The site on this actinomycete phospholipase posed a mixed chemical problem: nonpolar side chains lay beside charged arginines, and a helical, 63-residue minibinder had to accommodate both. All structures and binding effects described here were computed, and none was measured.

Target sequence: MTEHHHHYGTSEPGSVILELGEGIGALVLDAPPDLAGQEIEISPSEGGPRTHSMVRERHTGVRTVYAAVYPVLAAGDYVVWRQDGSQAGQVTIRGGQASRFRWPEVTPAGLA

Starting binder: QNKYRKYLKELYKEAKRLRGIKKDEKLDELILIIEELLDDENPDKEMFEFAFRAFIKLVKKLQ

Predicted starting complex, target first:
């Protein structure tokens, strides 16, 4: 005799998608010009898949900037990765807002 | 073809027009985000709704 029972979960399979829609933010990562063309990876601080965006020359009216843009990110804390695998820093993404991260300078202090 | 791509293009035009009137760092950020969204050939409703809500909040703040 095989037992037959039903489970119904109250969690929706699409609830992750709805949370991303409600808790979606963006990141503008300001970078020095020498990073132009490089892919910059970020990942959730608590773990998860990395995502990337390329640093590109961009024009915002009267000035030129170099930025990687991540237009759709789940809200939360992120690690920004250097090319050598070390951390460049962390940034918090808030739903409904754009956040900004400034790439740390690589120029030694006192030489500029 | 994709209706959200069309909507994002219209939003982009409005954001650029407002940028010509008001100089604002958050508006500049939003313009960059919309440009990146428009690189997607097939943006979804979530992408558009984020950009639209961000734009509306910004317009209210700038008034």
């Amino acid at each position: 005799m095989t037992e037959h029972h039903h489970h119904y979960g109250t969690s929706e399979p699409g609830s992750v998608i709805l949370e991303l829609g409600e808790g979606i933010g963006a990141l503008v990562l300001d970078a020095p010009p020498d990073l132009a063309g490089q892919e910059i990876e970020i990942s959730p601080s608590e773990g998860g898949p990395r995502t990337h965006s390329m640093v590109r020359e961009r024009h915002t009216g009267v000035r030129t900037v170099y930025a990687a843009v991540y237009p759709v990110l789940a809200a939360g804390d992120y690690v920004v990765w250097r090319q050598d695998g070390s951390q460049a820093g962390q940034v918090t993404i808030r739903g409904g807002q754009a956040s900004r991260f400034r790439w740390p300078e690589v120029t030694p202090a006192g030489l500029a | 073809q994709n209706k959200y791509r069309k909507y994002l293009k219209e939003l982009y035009k409005e954001a650029k027009r407002l940028r010509g009137i008001k100089k604002d760092e958050k508006l500049d950020e939003l313009i960059l985000i919309i440009e990146e969204l428009l690189d997607d050939e097939n943006p979804d409703k979530e992408m558009f709704e984020f950009a639209f809500r961000a734009f509306i909040k910004l317009v209210k703040k700038l008034q």

Each variant carried mutations in the binder and was compared with the template, meaning the best design up to that point.

The affinity of the Arg19Gly, Ile33Glu, Glu46Asp variant was estimated to be lower than the starting design's. No reliable complex emerged. Arg19, in helix 1, had hydrogen-bonded to the target's Thr60 backbone, and Glu46, in helix 3, had touched its Leu20. Ile33, in helix 2, had covered the target's Ala26, Val28, Val69, Pro71 and Ala98, a nonpolar patch where burying a carboxylate was probably costly.

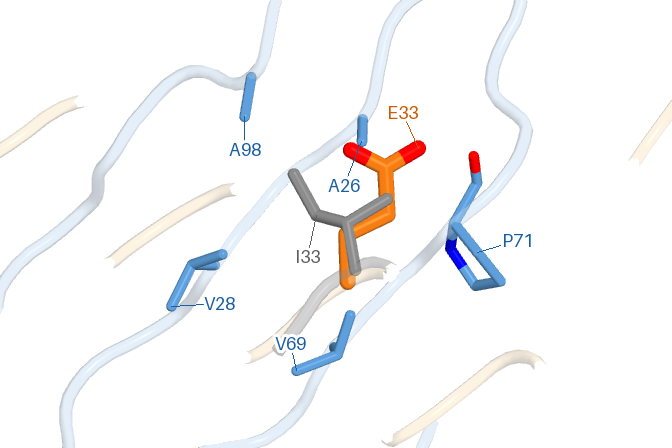
Ile33Glu near the target's Ala26, Val28, Val69, Pro71 and Ala98, with the old side chain gray, the new one orange and target residues blue. Here and below, any dashes link polar atoms that lie close in one sampled model; some don't hold up in repeat predictions, and the text doesn't count them.

Asp39Val, Glu46Leu and Lys57Glu were evaluated next, and the binder was predicted to be about as tight as the template. Valine gave up a salt bridge from helix 2 to the target's Arg56, leucine still reached its Leu20, and position 57 stayed unengaged. The bridge appeared dispensable here, and the template stayed.

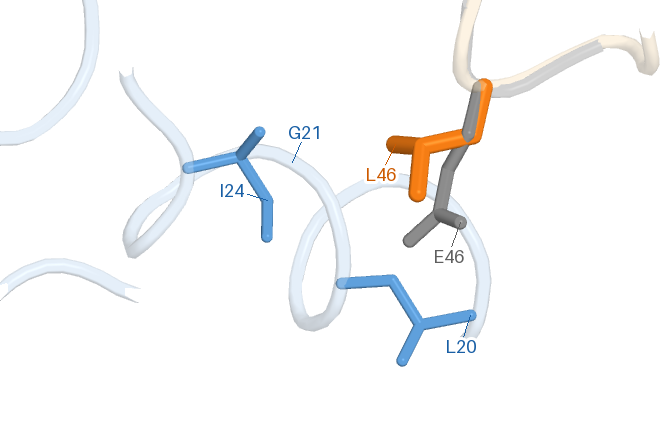
Glu46Leu near the target's Leu20, Gly21 and Ile24, with the old binder overlaid on the new pose.

Adding Arg19Ala and Leu32Glu was expected to weaken binding. The placement became uncertain. Alanine lacked the side chain to donate a hydrogen bond to the target's Thr60, and glutamate replaced a helix 2 leucine that had rested against its Arg58 and Thr60. Any attraction to that arginine apparently failed to compensate.

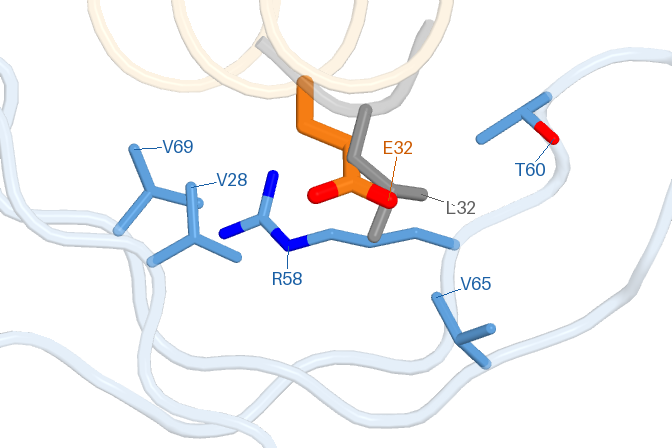
Leu32Glu near the target's Val28, Arg58 and Thr60.

Glu29Arg, Leu32Ile and Glu46Arg yielded a binder modelled to grip about as firmly as the template, which was retained. Isoleucine preserved leucine's contacts, while Arg46 left the target's Leu20. Arg29, in helix 2, kept glutamate's contact with the target's Val28 and bonded to its Ala98 backbone in place of the binder's Lys26. It also approached the target's Arg100, so repulsion may have offset any gain.

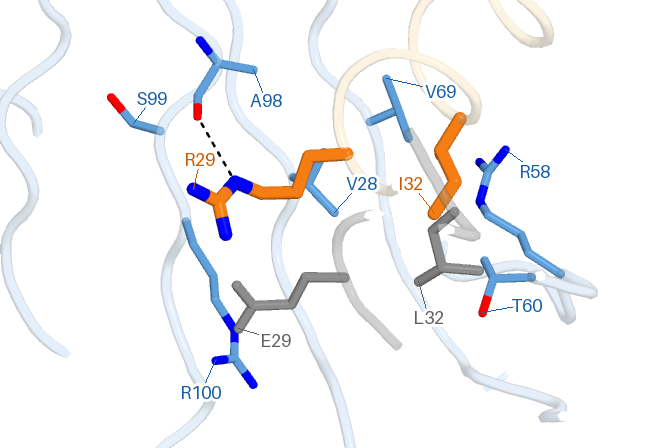
Leu32Ile and Glu29Arg near the target's Val28, Arg58, Thr60, Ala98 and Arg100.

Following Glu29Lys and Leu32Gln, the target was predicted to be bound worse than by the template. No dependable pose was found. Since another positive residue had been tolerated at 29, suspicion fell on the polar glutamine replacing leucine against the target's Arg58 and Thr60.

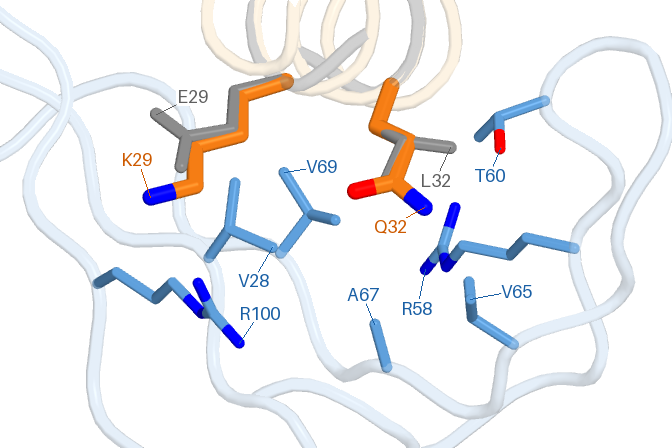
Leu32Gln and Glu29Lys overlaid on the earlier pose, near the target's Val28, Arg58, Thr60 and Arg100.

With Glu29Tyr and Glu36Gln, the binder gripped far better by prediction, and it became the template. Tyrosine extended the Val28 contact to the target's Ile17 and Arg100 and hydrogen-bonded to its Asp30 and Arg100. Glutamine, in helix 2, exchanged a salt bridge with the target's Arg58 for hydrogen bonds to Arg56 and Arg58, still lying against Val69 and Pro71. Neutral polar groups plausibly satisfied the arginines at a smaller cost in shedding water, though neither mutation was tested alone.

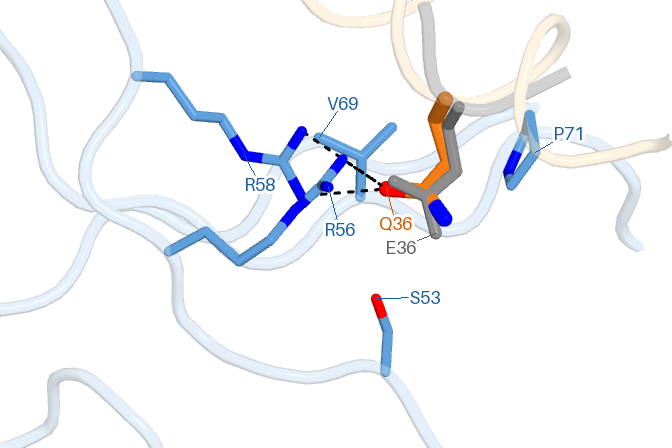
Glu36Gln near the target's Arg56, Arg58, Val69 and Pro71.

The Tyr12Asn, Asp28Lys, Ile31Val variant's affinity was estimated to be far below the template's. In helix 2, Asp28 had hydrogen-bonded to the target's Thr60 and paired with its Arg63, whereas lysine merely leaned on Thr60. The shorter Val31 no longer reached that threonine, and Asn12, in helix 1, lost a faint contact with the target's His59. The hold on this loop seemed to matter.

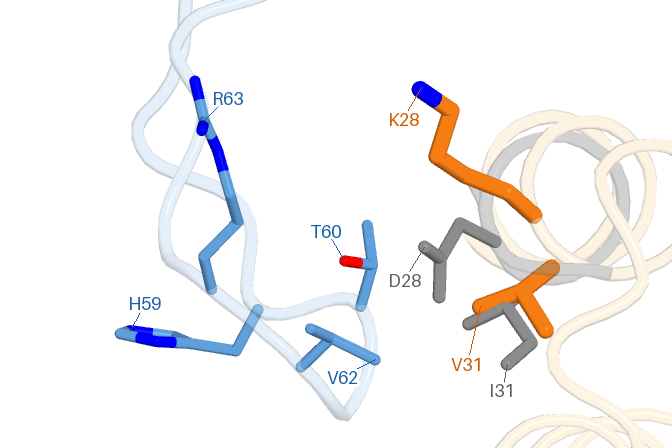
Asp28Lys and Ile31Val near the target's His59, Thr60 and Arg63.

When Leu32Phe, Asp44Thr and Ala54Phe were evaluated, the binder was computed to be tighter, and all were carried forward. The pose shifted. Phe32 lay against the target's Arg58 and Val65, as leucine had, while position 54, in helix 3, moved from its Leu20 to Ala98. Loop position 44 stayed unengaged. The binder's Arg19 gained a bond to the target's His59 backbone, so the larger rings may have helped by reseating the helices.

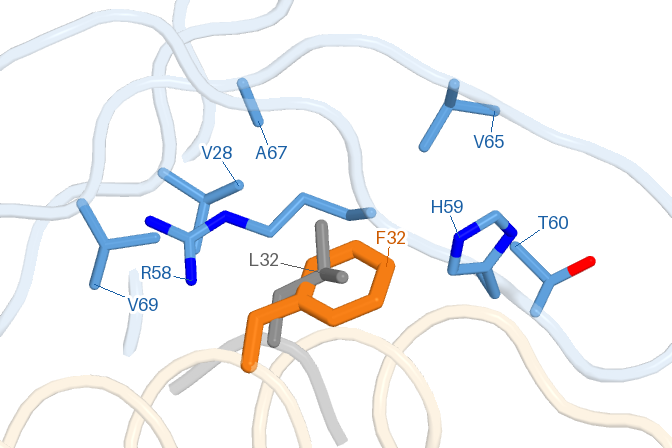
Leu32Phe near the target's Val28, Arg58 and Val65.

Adding Tyr29Phe, Ile33Val and Asp39Glu was expected to make binding much weaker. The complex could not be placed reliably. Phenylalanine lacked the hydroxyl for bonding to the target's Arg100, valine shortened the side chain facing its Ala26, and glutamate lengthened the partner of its Arg56. Conservative as they looked, any of these could have spoiled a close fit.

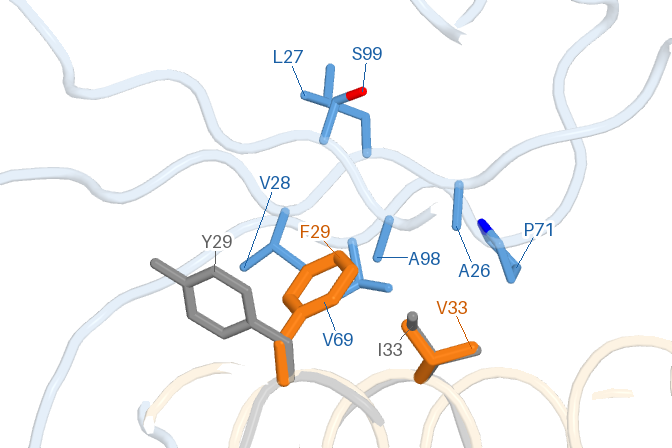
Tyr29Phe and Ile33Val overlaid on the earlier pose, near the target's Ala26, Val28 and Ala98.

Glu41Pro and Lys45Glu yielded a binder predicted to grip far less firmly. Its pose was unresolved, yet neither position had made lasting contact with the target, so the contacts offered no explanation. Proline in the loop, or charge reversal at the start of helix 3, might have disturbed the binder itself.

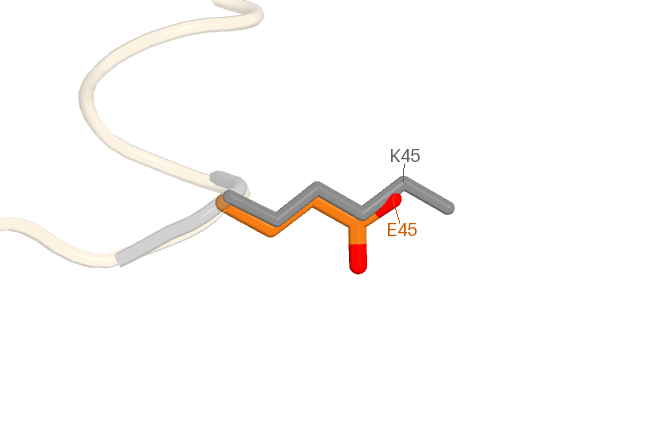
Lys45Glu overlaid on the earlier pose, with no target residue near enough to draw.

Following Glu25Asp, Asp28Gly and Ile33Ala, the target was expected to be bound far worse. No convincing complex formed. These helix 2 residues had paired with the target's Arg100 and touched its Thr60 and Ala26, respectively. Shortening them all probably removed support, and glycine may also have loosened the helix.

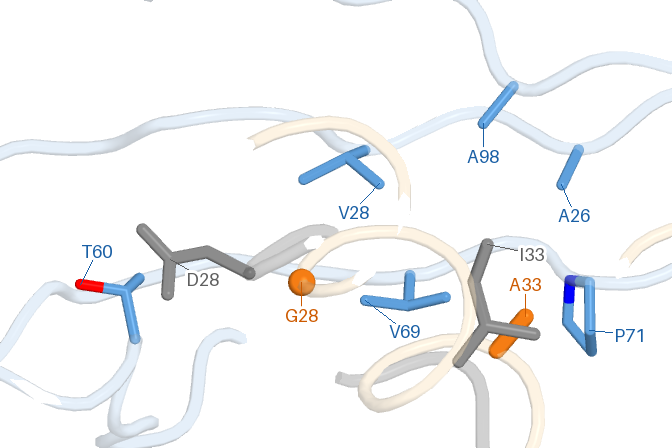
Ile33Ala and Asp28Gly near the target's Ala26, Val28 and Thr60.

With Tyr29Ser, Leu37Thr and Lys61Glu, the modelled grip was better, and this variant became the template. Serine gave up the ring's packing but kept the hydrogen bond to the target's Arg100, suggesting that the hydroxyl was the useful part. Thr37, in helix 2, only grazed the target's Pro71, which leucine had covered, and position 61 stayed clear. The binder's Glu25 lost its salt bridge but still lay against Arg100, while its Arg19 bonded to the target's Thr60 backbone and its Glu46 reached the target's Val72.

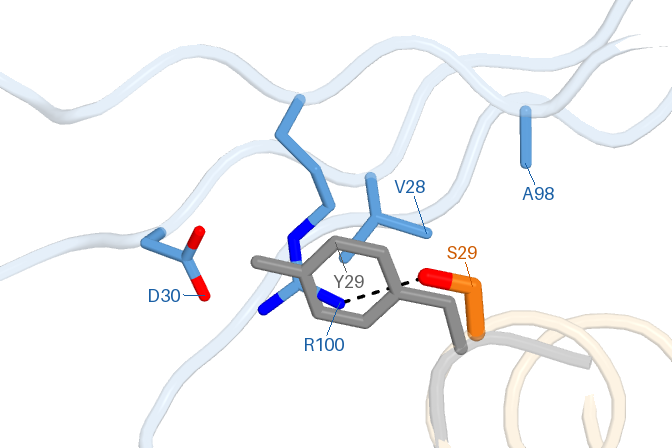
Tyr29Ser near the target's Val28, Asp30 and Arg100.

The affinity of the Asn2Glu, Tyr4Leu, Asn42Glu variant was estimated to be far lower than the template's. These helix 1 and loop positions had no persistent target contacts before or after. The binder's Arg19 nevertheless let go of the target's His59 and Thr60, hinting at an indirect effect on helix 1.

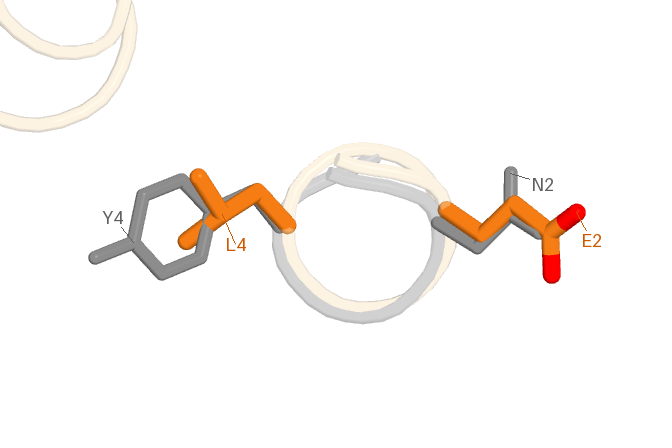
Asn2Glu and Tyr4Leu, with the old binder overlaid on the new pose and no target residue near enough to draw.

Phe32Ala, Asp39Leu and Phe50Asn were evaluated together, giving a predicted looser binder. Ala32 only skimmed the surface where phenylalanine had met the target's Val28, Arg58 and Val65. Phe50, in helix 3, had covered the target's Ile24, Gly25, Ala26 and Gly96, whereas asparagine bonded to its Gly25 and Pro71 backbone. Those bonds, and closer contact between Leu39 and the target's Arg56, apparently could not replace the rings.

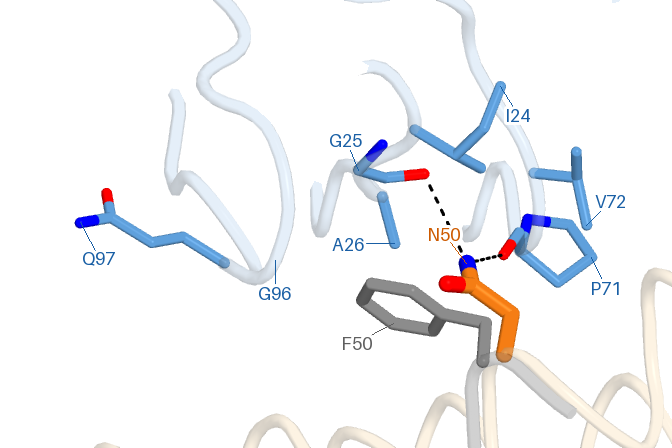
Phe50Asn near the target's Ile24, Gly25, Ala26, Pro71 and Gly96.

Adding Glu25Asp, Glu46Gln and Phe50Arg was expected to weaken binding greatly. The pose moved. Asp25 traded packing against the target's Arg100 for a backbone hydrogen bond, and Gln46 kept the contact with its Val72. Arg50 bonded to the target's Ile24 backbone but left Gly25, Ala26 and Gly96, whose flat surface probably suited a ring better.

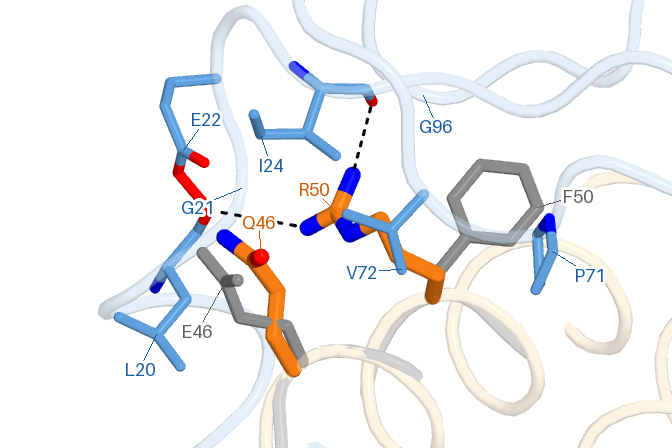
Phe50Arg and Glu46Gln near the target's Ile24, Val72 and Gly96, with the old binder overlaid on the new pose.

Phe32Met and Glu46Leu yielded a binder computed to grip about as firmly, leaving the template unchanged. Methionine kept the target's Val28 and Arg58 and exchanged Val65 for Thr60 and Val69, while leucine added its Ile24 to the Val72 contact. The binder's Arg19 lost its backbone bonds, but its Lys16 and Asp28 bonded to the same target loop, perhaps compensating.

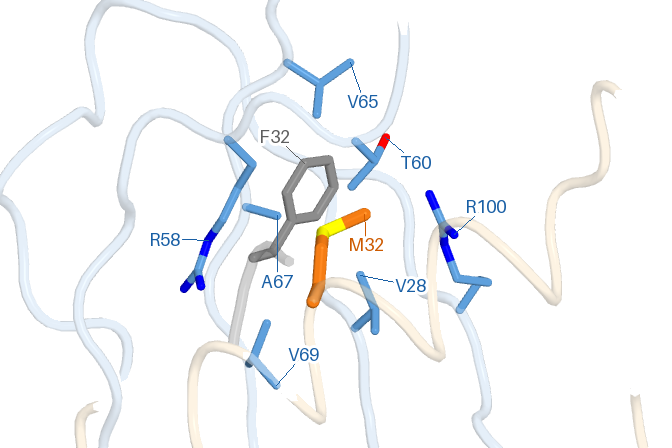
Phe32Met near the target's Val28, Arg58, Thr60, Val65 and Val69.

Following Asp28Asn, Gln36Met and Phe54Met, the target was predicted to be bound far worse. No trustworthy pose remained. Methionine could not reproduce the hydrogen bond from Gln36 to the target's Arg58, a plausible cause. However, the residues facing the target's Thr60 and Ala98 had also lost a charge and a ring.

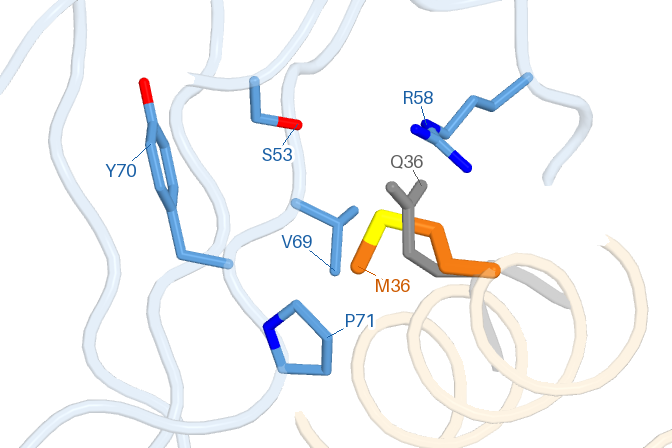
Gln36Met overlaid on the earlier pose, near the target's Arg58, Val69 and Pro71.

With Phe32Leu, Gln36Tyr and Glu46Lys, the modelled grip was far worse. Leucine retained only the target's Arg58, and lysine scarcely reached its Val72. Tyrosine lay against the target's Arg58 and Val69 without glutamine's hydrogen bond or Pro71 contact, perhaps being too bulky. The binder's Arg19 also released the target's loop, and a new salt bridge from its Asp39 to the target's Arg58 did not appear to compensate.

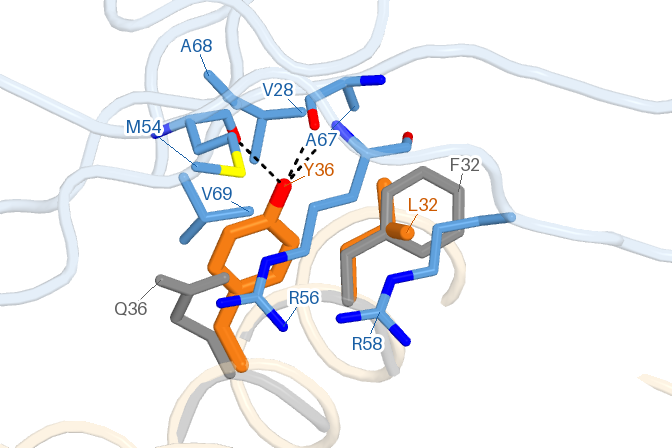
Gln36Tyr and Phe32Leu near the target's Val28, Arg58 and Val69.

The Asn2Glu, Arg19Gln, Phe54Leu variant's affinity was estimated to be lower than the template's. Glutamine still touched the target's Thr60 but lost arginine's bonds to the His59 and Thr60 backbone, and leucine only brushed its Ala98. Both losses plausibly contributed, although the non-contacting Glu2 had also appeared in an earlier variant predicted to be weaker.

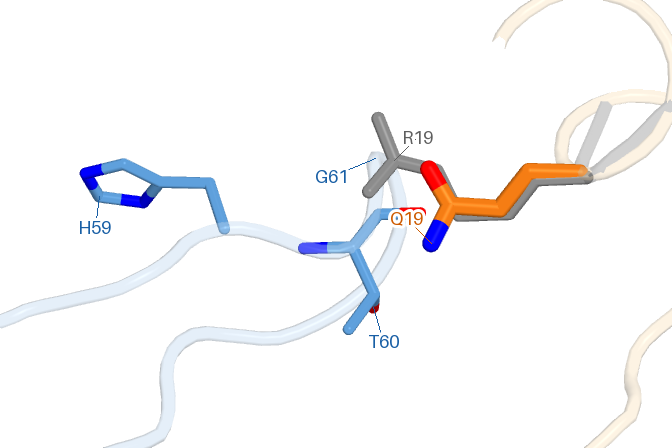
Arg19Gln near the target's His59, Thr60 and Gly61, with the old binder overlaid on the new pose.

The best design overall carried Glu29Ser, Leu32Phe, Glu36Gln, Leu37Thr, Asp44Thr, Ala54Phe and Lys61Glu. It was predicted to bind far better than the starting design, with a confidently modelled interface.

Final binder: QNKYRKYLKELYKEAKRLRGIKKDEKLDSLIFIIEQTLDDENPTKEMFEFAFRFFIKLVKELQ

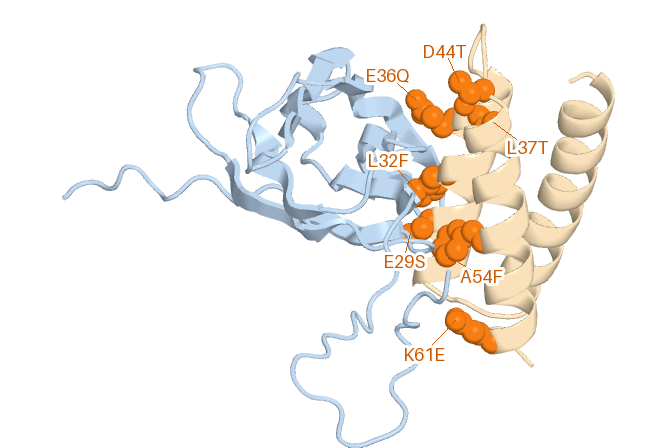
The final complex, with the target pale blue, the binder pale orange and side chains that differed from the start as orange spheres.

Because mutations came in groups, the preferences at individual positions remained inferences. The predictions favored a nonpolar core: a large side chain such as phenylalanine or methionine at binder position 32 against the target's Val28 and Arg58, isoleucine at 33 against its Ala26, and phenylalanines at 50 and 54 over its Gly25, Gly96 and Ala98. Around that core, they favored neutral hydrogen-bonding groups facing the target's arginines, with a hydroxyl at 29 for Arg100 and glutamine at 36 for Arg58. The binder's Arg19 and Asp28 suited the target's Thr60 loop, while position 46 tolerated several substitutions. The predictions disfavored polar or small residues at 32, 33 and 50, replacing Gln36 with methionine or tyrosine, shortening Arg19 or Glu25, and assuming that positions away from the interface could be changed freely.